Point mutations in a nanobody against an IPExxxVDY family protein

The target was an IPExxxVDY family protein from a Flavobacteriales bacterium.

Target sequence: MKKTLFLDDIGLPEIKVLAINSHAKAYKLCWNINKELKLNFQKSEYKEITTQQKFLQYKHYNNDEVEYNIIANRSQRGYFIPDQKGVNYFLIINKKKTEYQKKEIIEKLRGNKEILYVSEIEIKKSTYIERFINDTKN

Starting nanobody, numbered sequentially along the chain: QVQLVESGGGLVQPGRSLRLSCAASGYTFSNYVMAWYRQAPGKQRELVASIFNNYPPNYADSVKGRFTISRDNGKNTVYLQMNSLKPEDTAVYYCNVVPDDYWGQGTQVTVSS

A model of the two together, with the target as the first chain:
Amino acid sequence: MKKTLFLDDIGLPEIKVLAINSHAKAYKLCWNINKELKLNFQKSEYKEITTQQKFLQYKHYNNDEVEYNIIANRSQRGYFIPDQKGVNYFLIINKKKTEYQKKEIIEKLRGNKEILYVSEIEIKKSTYIERFINDTKN
Amino acid sequence: QVQLVESGGGLVQPGRSLRLSCAASGYTFSNYVMAWYRQAPGKQRELVASIFNNYPPNYADSVKGRFTISRDNGKNTVYLQMNSLKPEDTAVYYCNVVPDDYWGQGTQVTVSS
């Protein structure tokens, strides 16, 4: 069964997803991003509802809402987004940002020595789009 | 076995151009970041440019607008077009495949009057 989700059609929070490639372990990557962007990523865990797969996750809260998520794409049992195997980490931006604010975030990340590559990805084409969304409101 | 061979370096005057090539053997690029680094004498290697899949390339601020990274997947080759060269660009340039940390031997670029 094909699962299709139209973010614009149902009033879900607008999210943006960045692909981040880095050799750093999740804790070191998050420490560097906390320093660079003046954030407070705290360790969490993503558990995929259907498969029960677990992925390393870090969350930054603003006013008791998750503003940013970082999720490792690889676990011992597979990939968070299997059709994007070359991506090491995803940064999910849960709060609405202007294009200027998004560009500023991307440029700051590109300036970090631990980050080899960062780019926004199109989530509408992913068969796993629900994984990006399921954790954004809770 | 993965091998990376850089070429195209040389001695040039400021303001001139060079095109570096990195030929890879032993695998396909589709799931890897390809990167150019440079290392000046007495300094640490620094990331110059990176390219991943069909997404837009990333560039260091010091080369943005002057350098262009590209790739030819049919030839397993990555290029760095370096325009408007400055003495500060003098370094050994290395190509690298992420995440497997394979490095070429480097190619010298010297920009001098």
């Amino acid at each position: 069964m094909k699962k299709t989700l139209f973010l614009d059609d149902i009033g879900l929070p607008e999210i943006k997803v960045l692909a981040i490639n880095s050799h750093a372990k999740a804790y070191k990557l998050c420490w560097n991003i906390n320093k660079e962007l003046k954030l407070n990523f705290q360790k969490s865990e993503y558990k995929e509802i259907t498969t029960q797969q677990k992925f390393l996750q870090y969350k930054h809260y603003n006013n008791d809402e998750v503003e940013y998520n970082i999720i490792a794409n690889r676990s011992q049992r597979g990939y968070f987004i299997p059709d994007q195997k070359g991506v090491n980490y995803f940064l999910i931006i849960n709060k609405k940002k202007t294009e200027y604010q998004k560009k500023e975030i991307i440029e700051k990340l590109r300036g970090n020595k631990e980050i080899l590559y960062v780019s926004e990805i199109e989530i509408k084409k992913s068969t796993y789009i629900e994984r990006f969304i399921n954790d954004t409101k809770n | 076995q993965v091998q990376l061979v850089e070429s195209g370096g040389g001695l040039v005057q400021p303001g001139r151009s060079l095109r570096l090539s990195c030929a890879a053997s032993g695998y396909t690029f589709s799931n890897y970041v390809m990167a150019w680094y440079r290392q000046a004498p007495g300094k640490q290697r620094e990331l110059v440019a990176s390219i991943f899949n069909n997404y837009p390339p990333n560039y260091a601020d010091s080369v943005k607008g002057r350098f262009t990274i590209s790739r030819d997947n049919g030839k397993n080759t990555v290029y760095l077009q370096m325009n408007s060269l400055k003495p500060e660009d003098t370094a050994v340039y290395y190509c690298n495949v992420v995440p497997d940390d394979y490095w070429g031997q480097g190619t010298q670029v010297t920009v001098s009057s």

All structures and binding changes below were predicted by a model, not measured.

Checked in silico, Pro56Met in the binder's CDR2 looked like a large downgrade. Pro56 had formed a backbone hydrogen bond with target Tyr117, whereas the mutant could not be placed reliably on the target. The long, flexible methionine may have failed to hold the loop in shape. The starting sequence remained the working design.

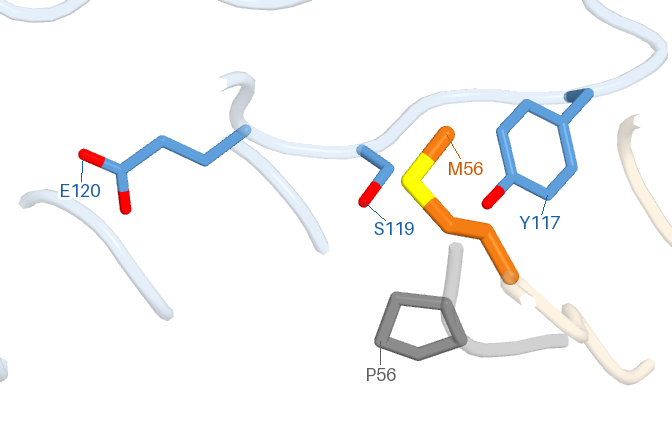
Pro56Met laid onto the earlier pose near target Tyr117, Ser119 and Glu120, with the old side chain gray, the new one orange and target residues blue. In every panel, a dashed line is a polar contact in that particular model; the text counts only contacts that most of the models share.

The Phe52Leu mutant, also in CDR2, gained predicted affinity. Phe52 had rested against target Gly86, Val87 and Tyr117, while leucine kept only the Tyr117 contact. Binder Lys64 also came near target Arg110, an unfavorable pairing of like charges. These contacts did not explain the gain, although a smaller hydrophobic side chain may have fitted more easily. Leu52 entered the working design.

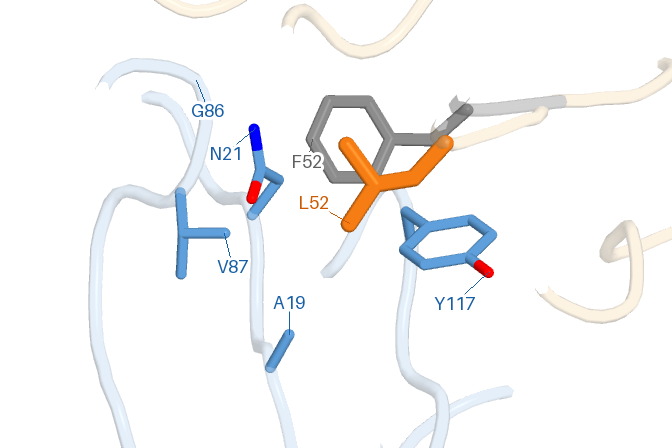
Phe52Leu with target Ala19, Asn21, Gly86, Val87 and Tyr117.

Next to the working design, Pro57Trp was predicted to bind far worse. Pro57 in CDR2 had only grazed target Tyr117, and with tryptophan no dependable binding arrangement emerged. The bulky indole may have crowded this part of the interface. Pro57 was retained.

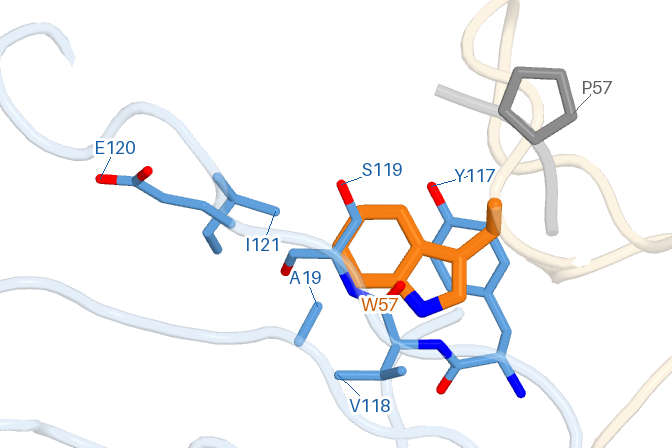
Pro57Trp laid onto the earlier pose near target Ala19 and Tyr117 through Ile121.

Pro99Ser in CDR3 appeared in silico to be a large upgrade. Both proline and serine lay against target Gly86, so the contacts offered no explanation. Removing the proline ring frees the backbone and restores its amide hydrogen, which may have let CDR3 settle more comfortably. The mutation was carried forward alongside Leu52.

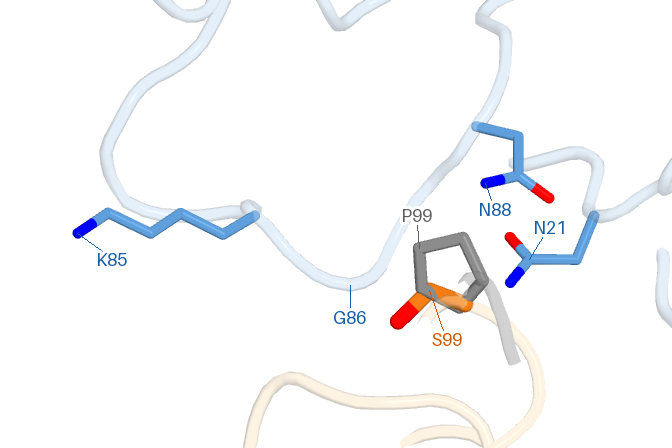
Pro99Ser with target Asn21, Lys85, Gly86 and Asn88.

The reversion Leu52Phe lost much of the predicted affinity. Phenylalanine kept leucine's contact with target Tyr117 and added one with Val87. The extra contact did not pay off, consistent with an aromatic ring being too large for this site. Leu52 stayed.

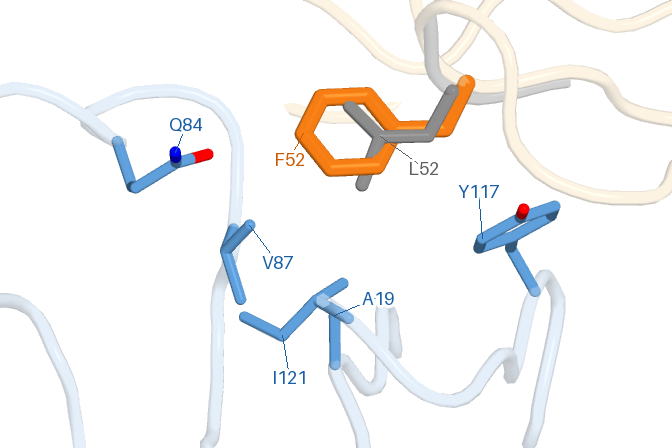
Leu52Phe with target Ala19, Gln84, Val87, Tyr117 and Ile121.

Compared with the working design, Pro56Val was expected to bind about equally well. Valine preserved the backbone hydrogen bond to target Tyr117, although binder Tyr55 lost its contact with target Glu120. The bond therefore did not require proline, and another compact side chain apparently sufficed. The mutation was not adopted.

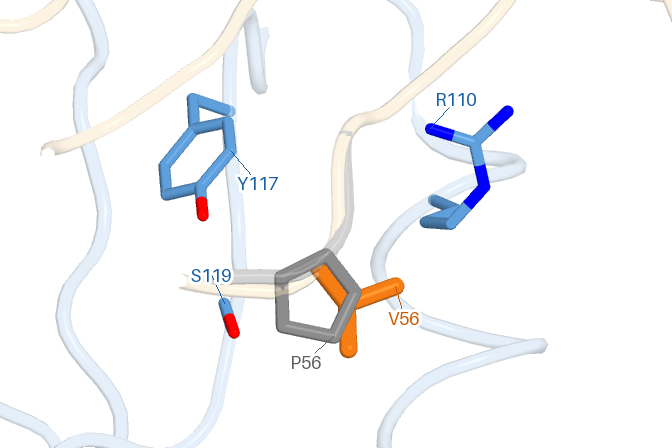
Pro56Val with target Arg110, Tyr117 and Ser119.

Modelling marked Pro56Tyr as a large downgrade. In place of the proline's backbone bond to target Tyr117, there was no trustworthy pose at all. Taken with the methionine and valine mutants, this suggested that position 56 tolerated compact residues but not long or bulky ones. Pro56 was kept.

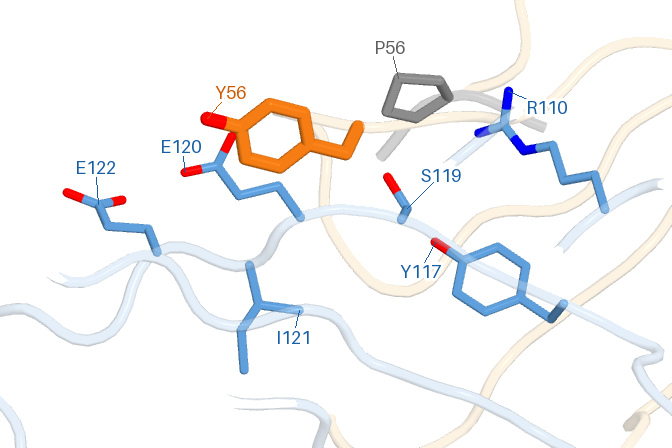
Pro56Tyr with target Arg110, Tyr117 and Ser119 through Glu122.

The Asp100Glu mutant in CDR3 gained computed affinity. Aspartate had scarcely reached target Arg74, whereas glutamate formed a salt bridge with it. The additional methylene probably brought the same negative charge within range of the arginine. Binder Tyr55 lost its contact with target Glu120, but Glu100 joined Leu52 and Ser99 in the working design.

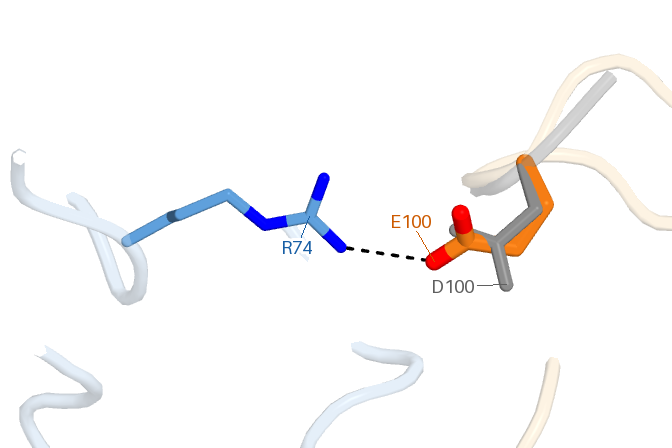
Asp100Glu with target Arg74.

Relative to this working design, Ile51Asp in CDR2 was predicted to bind far worse. Ile51 had made only marginal contact with target Tyr117, yet the mutant had no well-defined position on the target. This residue usually points into a nanobody's core, where a charge could have disturbed the support for CDR2. Ile51 was retained.

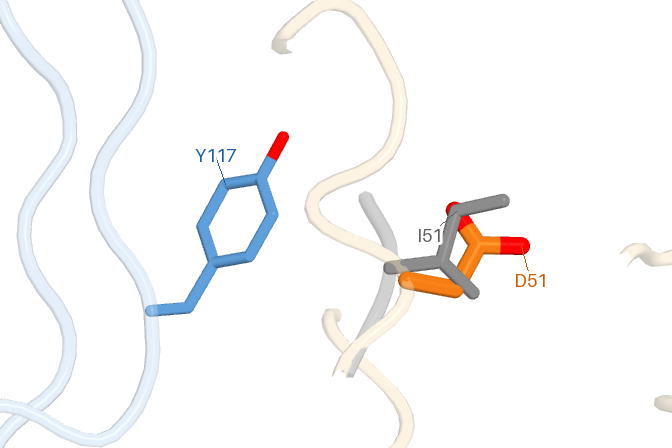
Ile51Asp laid onto the earlier pose near target Tyr117.

Checked computationally, Thr28Asp in CDR1 made little difference. Neither residue touched the target consistently, so the new charge apparently had no partner. Elsewhere, binder Tyr55 regained its contact with target Glu120 without evident benefit. The working design was unchanged.

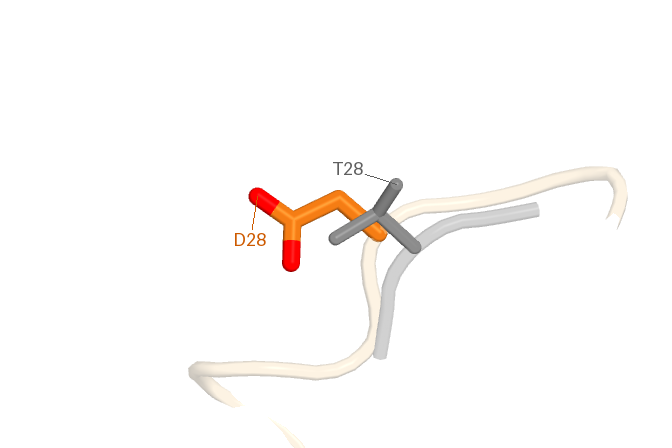
Thr28Asp, with no target residue close enough to be drawn.

The Pro57Ala mutant roughly kept its predicted affinity. Alanine, like proline, only brushed target Arg110 and Tyr117, and the contact between binder Tyr55 and target Glu120 again appeared. The proline ring thus seemed dispensable when its replacement was small. Alanine was not carried forward.

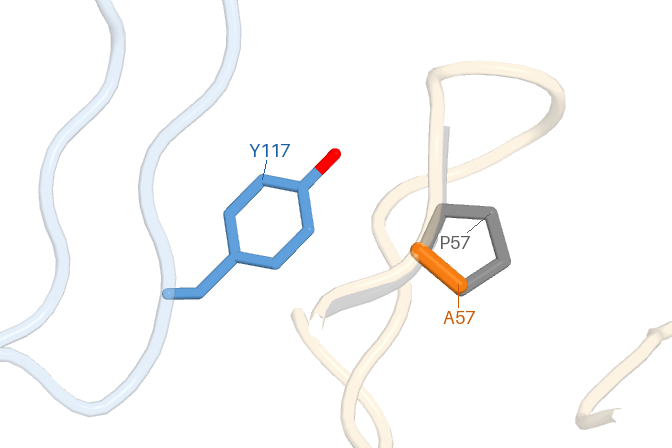
Pro57Ala with target Tyr117.

Against the working design, which now carried Glu100, Leu52Phe was again predicted to bind far worse. Leucine had touched only target Tyr117, while phenylalanine also reached Ala19, Val87 and Ile121, and binder Tyr55 met target Glu120. However, binder Asn31 lost its hydrogen bond to the backbone of target Asp83, and binder Tyr32 no longer lay against target Lys85. In this background, the ring may have made room for itself at the expense of CDR1. Leu52 was kept.

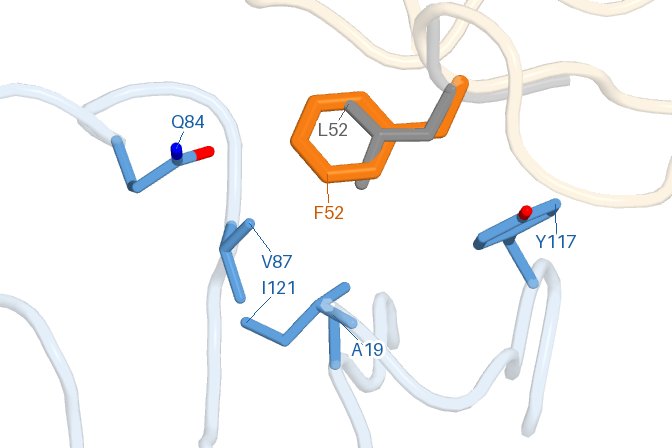
Leu52Phe in the Glu100 background, with target Ala19, Gln84, Val87, Tyr117 and Ile121.

In silico, Val33Leu in CDR1 looked like a large downgrade. Leucine touched target Asn21 and Tyr117 just as valine had, but neighboring interactions suffered. Binder Asn31 lost its bond to target Asp83, Tyr32 its contact with target Lys85, and Ser50 its packing against target Tyr117. The longer side chain probably wedged the two surfaces apart. Val33 stayed.

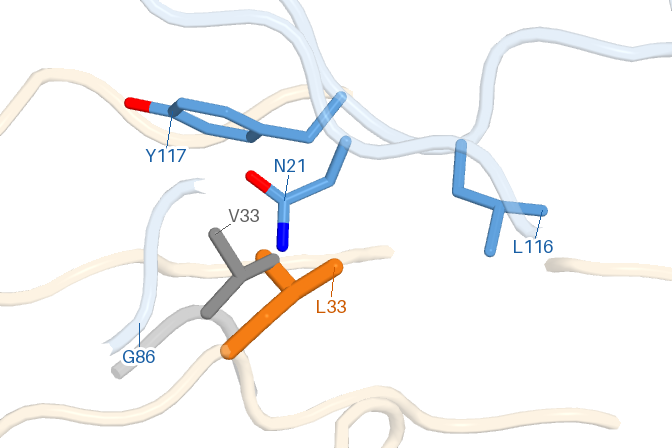
Val33Leu with target Asn21, Gly86, Leu116 and Tyr117.

The Pro57Ile mutant suffered a large loss of predicted affinity. Proline had lightly touched target Arg110 and Tyr117, whereas isoleucine left the complex without a credible pose. With alanine tolerated and tryptophan not, the likely constraint was side-chain size. The mutation was discarded.

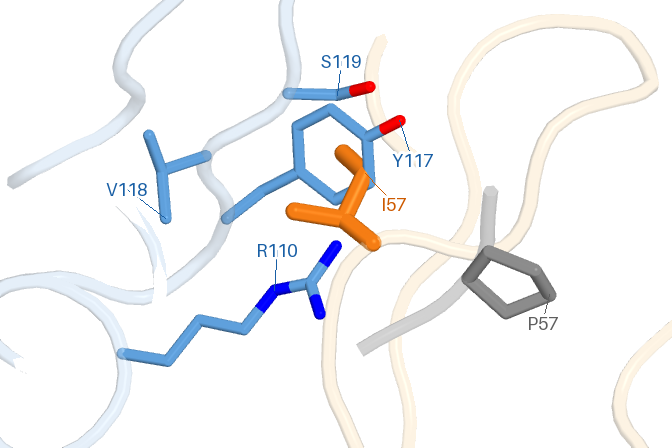
Pro57Ile laid onto the earlier pose near target Arg110, Tyr117, Val118 and Ser119.

Next to the working design, Tyr55Phe in CDR2 was expected to bind worse. Both rings lay against target Ile121, but only tyrosine donated a hydrogen bond to the backbone of target Glu122. Because the mutation removed just the hydroxyl, that bond was the likely source of the difference. Tyr55 was retained.

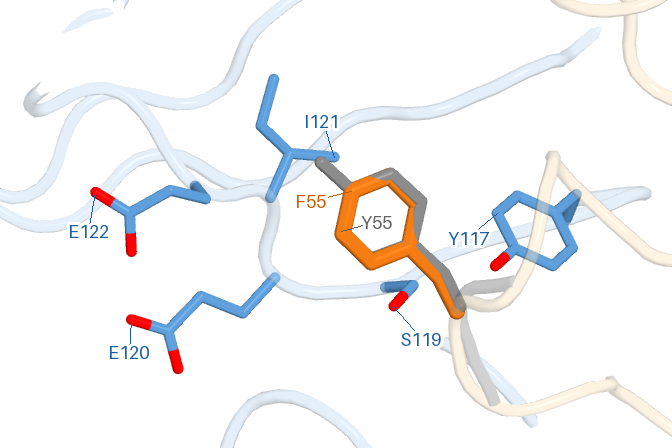
Tyr55Phe with target Tyr117 and Ser119 through Glu122.

Modelled in the same background, Tyr32Thr in CDR1 was a downgrade. Tyrosine had covered target Lys85 and Gly86, while the shorter threonine made only slight contact with Gly86. A broad ring probably suited this loop by lying along the lysine's aliphatic chain and the exposed glycine backbone. Renewed contact between binder Tyr55 and target Glu120 did not compensate, and Tyr32 was kept.

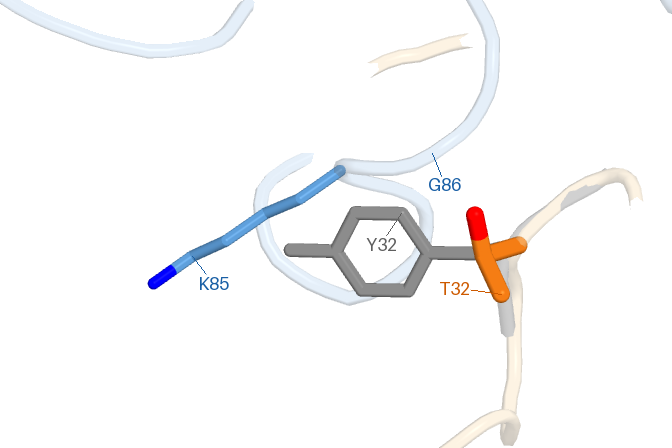
Tyr32Thr with target Lys85 and Gly86.

The best design overall was Phe52Leu/Pro99Ser/Asp100Glu, which had a confidently modelled interface and was predicted to bind far better than the starting nanobody.

Final sequence: QVQLVESGGGLVQPGRSLRLSCAASGYTFSNYVMAWYRQAPGKQRELVASILNNYPPNYADSVKGRFTISRDNGKNTVYLQMNSLKPEDTAVYYCNVVSEDYWGQGTQVTVSS

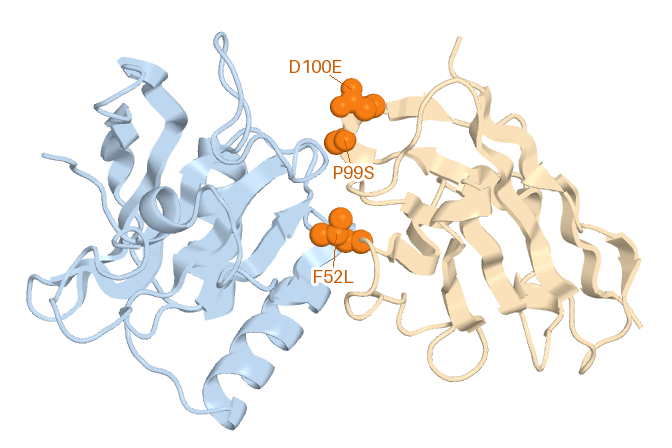
The whole final complex, with the target pale blue, the binder pale orange and the side chains that differ from the start as orange spheres.

Overall, the predictions favored a close fit around the target strand carrying Leu116, Tyr117 and Val118. Binder Val33, Ser50, Leu52 and Asn58 surrounded target Tyr117, while binder Leu47 and Val98 covered target Leu116. Hydrogen bonds ran from binder Ser50, Pro56 and Asn58 to target Leu116, Tyr117 and Val118, respectively. Of these binder positions, only 33, 52 and 56 were varied, and they favored modest size: valine at 33, leucine at 52, and proline or valine at 56. Adjacent position 57 accepted proline or alanine.

Around this center, the predictions favored tyrosine at binder position 55 to bond with the target Glu122 backbone, and tyrosine at 32 to cover target Lys85 and Gly86, beside the bonds from binder Asn31 to target Asp83 and Gly86. In CDR3, they preferred serine to proline at 99, and a glutamate at 100 long enough to reach target Arg74. They disfavored a negative charge at binder position 51 and added bulk at 33, 52, 56 or 57, even where the larger residue touched more of the target.